Researcher: The surface this nanobody covers is a patch of strands, helix and loops on a DUF3892 domain-containing protein from Hyphomicrobiales.

The target sequence is MATYRIDCVHKPNRMSRHEHITDVGGPKPEGGRWRGKVENVVRSIENKQHRFYTQQGDSTAWVAVRKSPSGRKFIQTHADGVWTDNLLALDECST

The starting nanobody, numbered sequentially along its chain, is DVQLQASGGGSVQAGGSLRLSCVASQNIYDGMDMGWYRQVPGSQRERVALIFIGKIKYAGSVEGRFTISRDNAKNSIYLQMNNLKPEDSAVYYCRAFDSREYWGQGTQVTVSS

Predicted structure:
């Protein structure tokens, strides 16, 4: 199971919450960068194909799938049994 | 919606090589799960090779002989098939997942002994 770092997100505006993140991206282990739609990341996590994380210094927060009250799936970081806001702190993914 | 067009199939003698191509109707990108599947009549479609971000996965029966690659600039993935065997004969399908699953039409590969 491959593990990828997320270091950027795309959302409609600065005040958007986790359920409005549409894209994420990060470095590829072999060099270069990747970008993916949240729906594809959700599928990858639920099928147990890949793991995703954020890194701030020595602090790692793992990405997990959540459901909104409307049933729409989205991603958010999770550490020590608590949902965290690490994705919202990331830079905007470049085009 | 993504439309996928597979090509490059044909007949070849055992030990030969073929290169399959799959062109997408829209831009492809690393976070799009793509790959190749194959099917012989009377059997289920089987996974041959997958590519997602920097991870490539092969069926054990083709590992070392087949190489999948992705060229985002050409909206294409490829399957280089070397040292072909009669048991590789099948219809090969291109597949993508981008919010939902998309399949191309197949391309026939026939390997004669």

Modeller: Every structure and binding effect here comes from computation, not experiment. At the start, the binder's CDR1 lies along the target's strand around W34 and R35, CDR2 covers Y4, H50 and the target's F52, and CDR3 meets K37 and the helix bearing N40 and R43.

Researcher: Is the binder any worse after K55F, in CDR2?

Modeller: No, it is predicted to bind better. Like the lysine, F55 touches the target's A2 and H50 and hydrogen-bonds to Y4 through its backbone, but it also reaches M1. A ring probably suits this partly nonpolar edge better than a flexible, charged chain. The swap is kept.

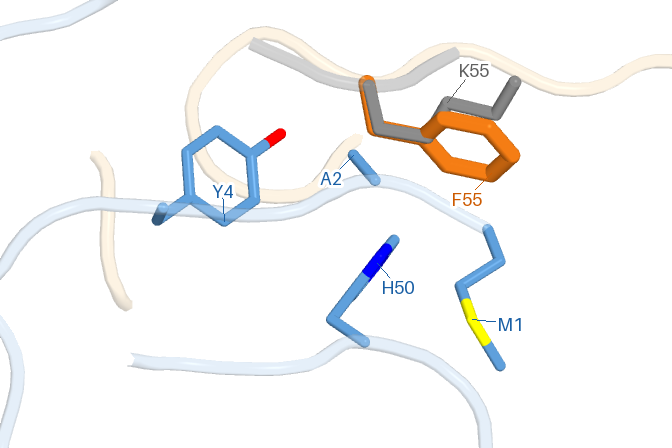
K55F beside target M1, A2, Y4 and H50, with the old side chain gray, the new one orange and target residues blue. These views use one predicted model apiece and draw its polar contacts as dashes; the discussion ignores those that don't recur across predictions.

Researcher: Would Y29R+D33E, in CDR1, be a gain or a loss?

Modeller: A large predicted gain. Y29 rests on the target's G36 and K37 and hydrogen-bonds to N40, whereas R29 lies against R35, despite their like charges. E33 keeps the salt bridge to target R43, perhaps more comfortably with its longer reach, while F55 slips off M1 and A2. These contacts don't explain so large a gain, and neither swap can be credited alone. Both carry forward.

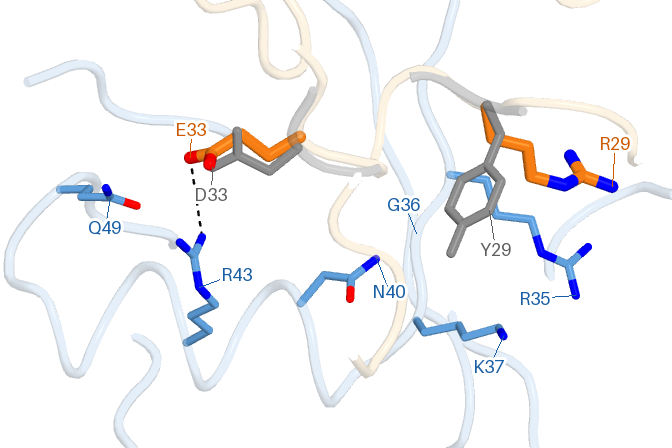
Y29R+D33E with target R35, K37, N40 and R43.

Researcher: With M32G+F52H, how would it fare against the best design so far?

Modeller: Likely far worse, with no reliable pose. M32 only grazes the target's N40, but the binder's F52 nestles against S44, H50 and the target's own F52. Histidine may be too polar there, or glycine may loosen CDR1.

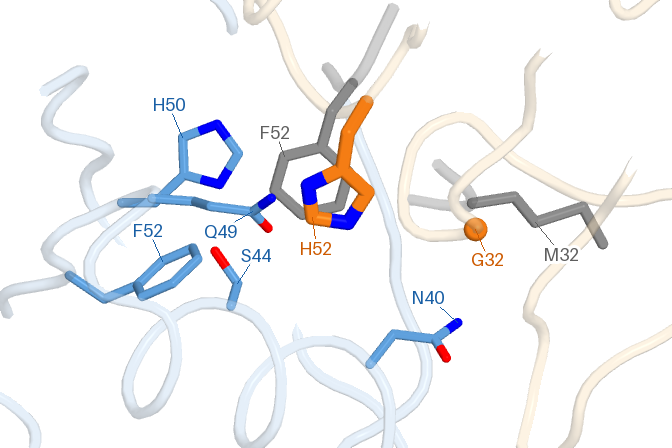
M32G+F52H with target N40, S44, H50 and F52.

Researcher: What does I53W do to the bound state?

Modeller: It is predicted to be strongly destabilised, and no trustworthy pose emerges. I53, in CDR2, fits against the target's Y4, K28 and W34. Tryptophan is also hydrophobic, but plausibly too bulky for that space.

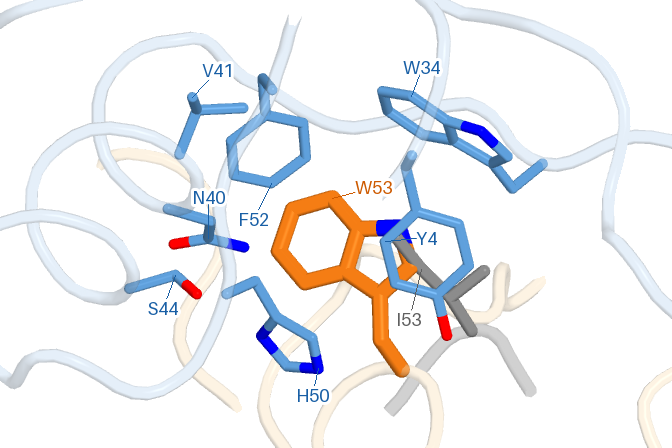
I53W with target Y4, W34 and F52.

Researcher: Does E33G+F97W make a worse binder?

Modeller: Yes, far worse in prediction, and its placement is uncertain. Glycine cannot form E33's salt bridge to target R43, and tryptophan enlarges a CDR3 ring that rests on N40 and R43. The missing charge is a plausible cause, though the swaps aren't separated.

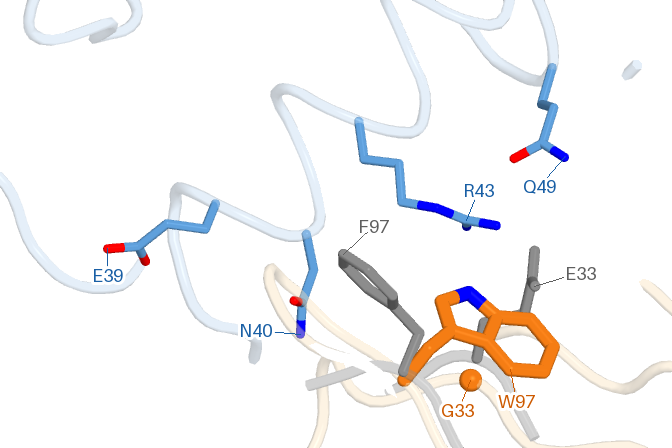
E33G+F97W laid onto the earlier design's pose, with target N40 and R43.

Researcher: Is F55S+D98Q a gain or a loss?

Modeller: A large predicted loss. S55 adds hydrogen bonds to the target's Y4 and H50, but gives up the ring. In CDR3, Q98 still touches target K37 without D98's salt bridge to it or hydrogen bond to N40. The binder's S99 also lets go of N40, and I53 of K28. The new hydrogen bonds apparently cannot repay all that.

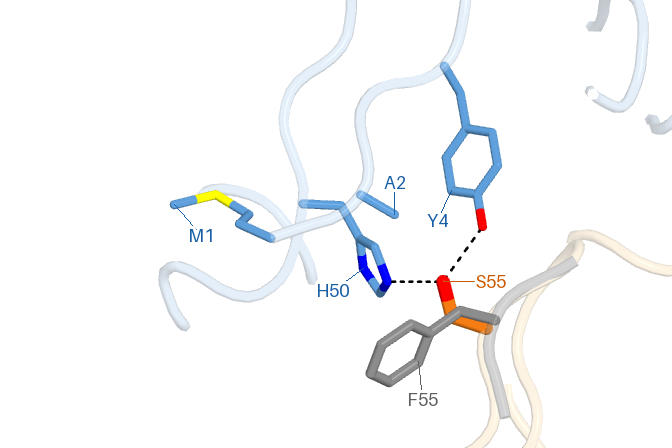
F55S with target M1, A2, Y4 and H50.

Researcher: How would the binder fare with F52V+F55K?

Modeller: Likely far worse than the best design so far, with no dependable pose. Both CDR2 rings that touch target H50 disappear. Valine probably covers too little of the patch, and lysine already looks the weaker choice at 55.

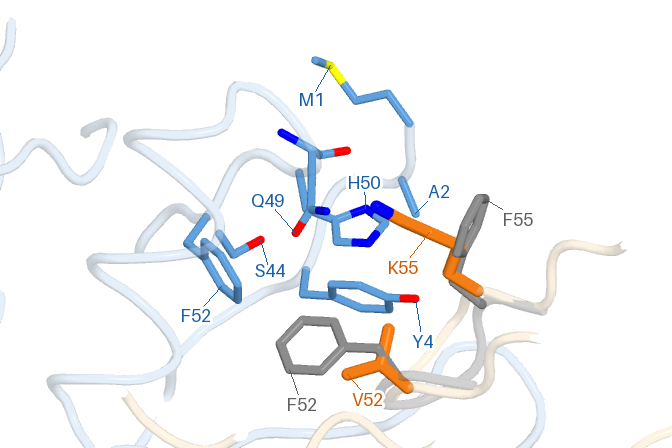
F52V+F55K laid onto the earlier design's pose, with target Y4, S44, H50 and F52.

Researcher: How does R29Q+G54I affect the bound state?

Modeller: It is strongly destabilised in the prediction, which settles on no clear arrangement. Glutamine replaces the arginine lying against target R35. G54 hydrogen-bonds through its backbone to target Y4, and a branched isoleucine might strain that stretch of CDR2. Either could be responsible.

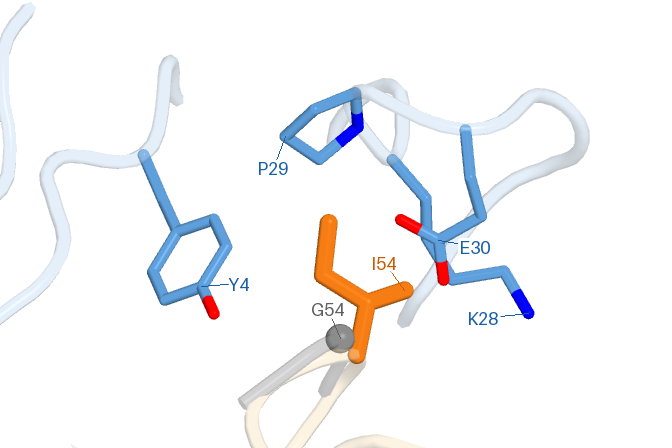
G54I laid onto the earlier design's pose, with target Y4, K28 and P29.

Researcher: Is the binder worse after R29Q+F52N?

Modeller: Yes, it is expected to bind far worse, and cannot be placed reliably. Small, polar asparagine seems a poor substitute for a ring against the target's H50 and F52. But R29Q appears in both this design and the previous one, so it may share the blame.

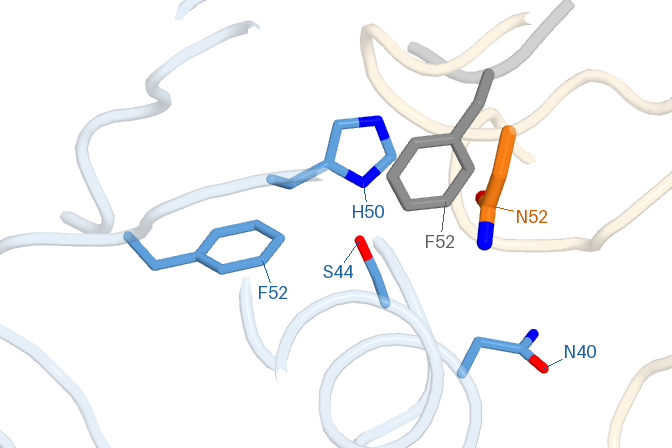
F52N with target N40, S44, H50 and F52.

Researcher: Would I53T be a gain or a loss?

Modeller: A large predicted loss, without a credible pose. Threonine branches like isoleucine but is smaller and brings a hydroxyl toward the target's Y4 and W34. Taken with I53W, this suggests the site needs a nonpolar side chain of closely matched size.

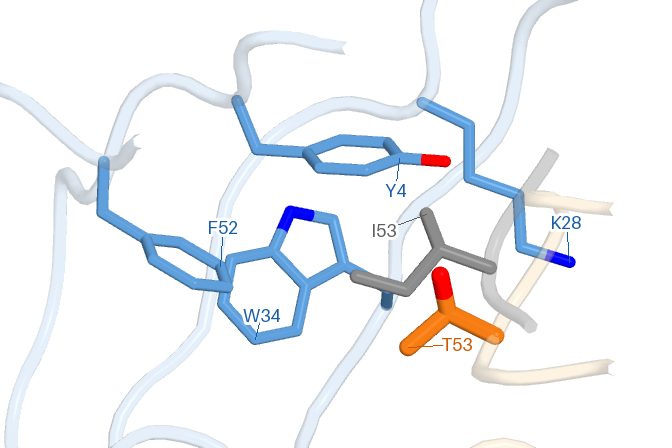
I53T with target Y4, K28, W34 and F52.

Researcher: Were it to carry E33R+S99G, how would it fare?

Modeller: Likely far worse, with the pose unresolved. Arginine puts a positive charge where E33 pairs with target R43, so repulsion is a reasonable inference. S99 bonds to target N40 through its backbone, which glycine could retain, although it may make CDR3 floppier.

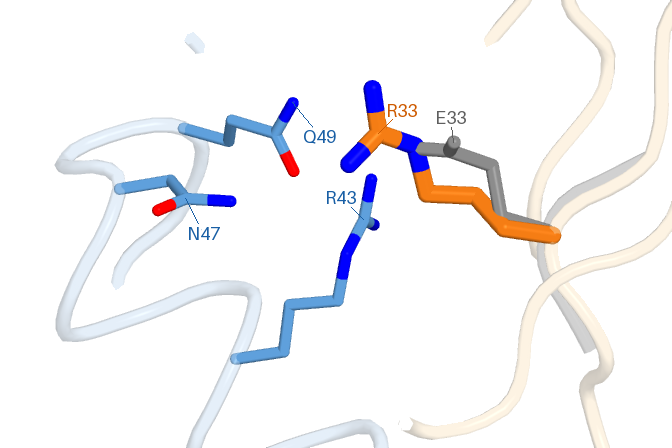
E33R laid onto the earlier design's pose, with target R43, N47 and Q49.

Researcher: What is the impact of F52W+F55I on the bound state?

Modeller: A strong predicted destabilisation, with no convincing pose. Both positions stay hydrophobic, so shape may matter: tryptophan could crowd the target's S44, H50 and F52, and isoleucine offers H50 no flat ring.

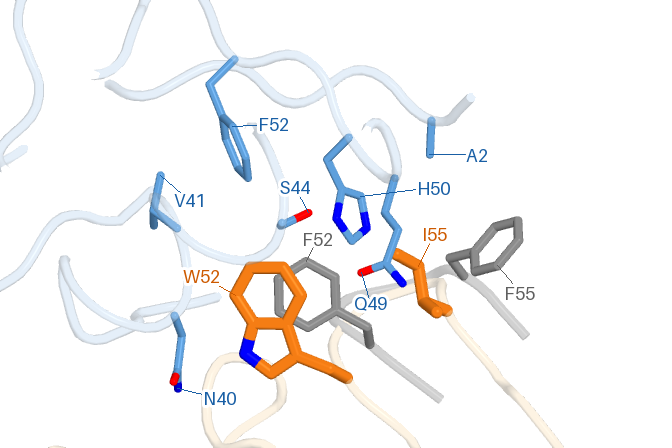
F52W+F55I with target A2, S44, H50 and F52.

Researcher: Does G54Y+F97W leave a worse binder?

Modeller: No, it is predicted to bind better. Y54 trades glycine's backbone bond to target Y4 for contact with Y4, K28 and P29 and a hydrogen bond to T3's backbone. CDR2 resettles: the binder's F52 now touches Y4 and takes over backbone bonding to it from F55, F55 regains M1, and I53 leaves K28. W97 stays on target R43 but leaves N40.

The tyrosine's added coverage is an attractive explanation, though not isolated. Both swaps are kept, so W97 is tolerable here, which points toward E33G in the earlier loss.

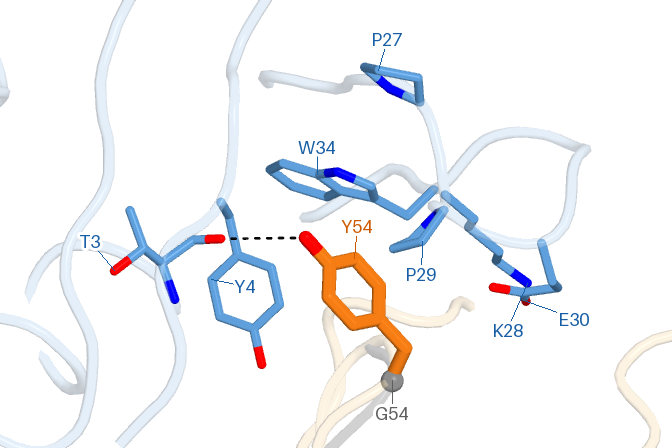
G54Y with target T3, Y4, K28 and P29.

Researcher: From there, is Y54G+F55K a gain or a loss?

Modeller: A large predicted loss. G54 and K55 restore the original backbone bonds to target Y4, while the binder's F52 loses its hold on it. The tyrosine's contacts with T3 and P29 vanish, and K55 keeps A2 but not M1 or H50. D30 and I53 pick up contacts, yet these seem not to replace the rings.

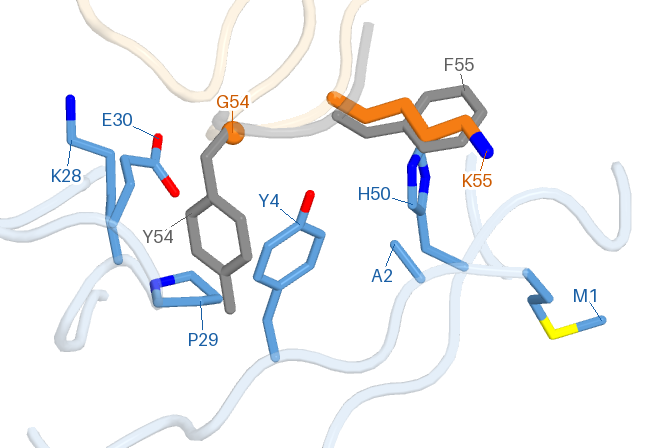
Y54G+F55K with target M1, A2, Y4, K28, P29 and H50.

Researcher: How would Y54D+S99D fare against the best design so far?

Modeller: Likely far worse. D54 only brushes target Y4, leaving the tyrosine's other contacts unmade, and the binder's F52 again loses Y4. D99 gives up the backbone bond to target N40 and scarcely reaches K37. Adding acids near lysines seems of little use unless they actually pair.

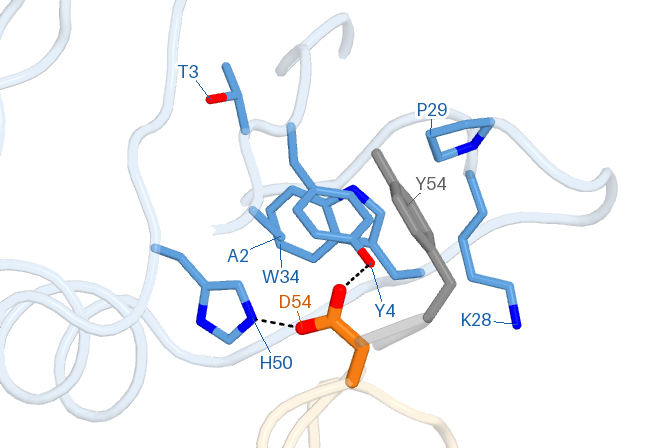
Y54D with target T3, Y4, K28 and P29.

Researcher: And how does D30R+F55G affect the bound state?

Modeller: It is predicted to be strongly destabilised, with no pose to rely on. D30, in CDR1, forms a salt bridge with target K28 and rests on W34, so arginine may turn attraction into repulsion. Glycine also removes the ring covering M1, A2 and H50.

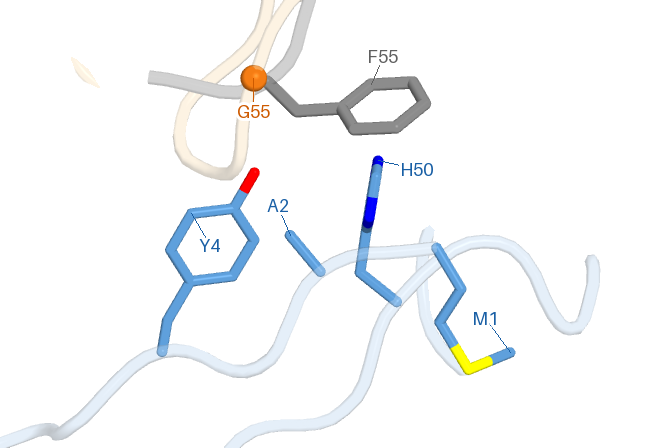
F55G laid onto the earlier design's pose, with target M1, A2, Y4 and H50.

Researcher: Which design is best overall?

Modeller: The one carrying Y29R+D33E+G54Y+K55F+F97W, which has a confidently modelled interface and is predicted to bind far better than the start.

Its sequence is DVQLQASGGGSVQAGGSLRLSCVASQNIRDGMEMGWYRQVPGSQRERVALIFIYFIKYAGSVEGRFTISRDNAKNSIYLQMNNLKPEDSAVYYCRAWDSREYWGQGTQVTVSS

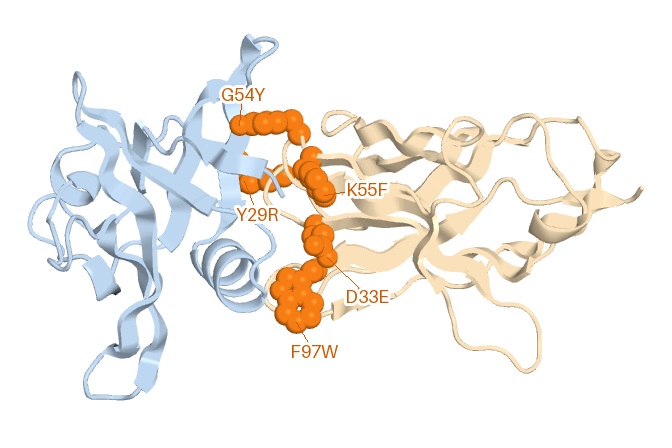
The whole final complex, with the target pale blue, the binder pale orange and side chains that differ from the start as orange spheres.

Researcher: So what does this target want from a binder?

Modeller: The predictions favor a closely fitted, largely aromatic CDR2 over the target's Y4, W34 and H50: phenylalanine at binder positions 52 and 55, isoleucine at 53 and tyrosine at 54. Only 53 and 55 are tested by single swaps, so the rest is less certain.

Around that core, they favor acids paired with the target's positive residues: D30 with K28, E33 with R43 and D98 with K37. The binder's G31 and S99 add backbone bonds to N40, G31 also bonds to R35, and R29 and W97 lie against R35 and R43, respectively. The changes to avoid appear to be neutralising or reversing those acids, making CDR2 smaller or more polar, and forcing tryptophan into 52 or 53.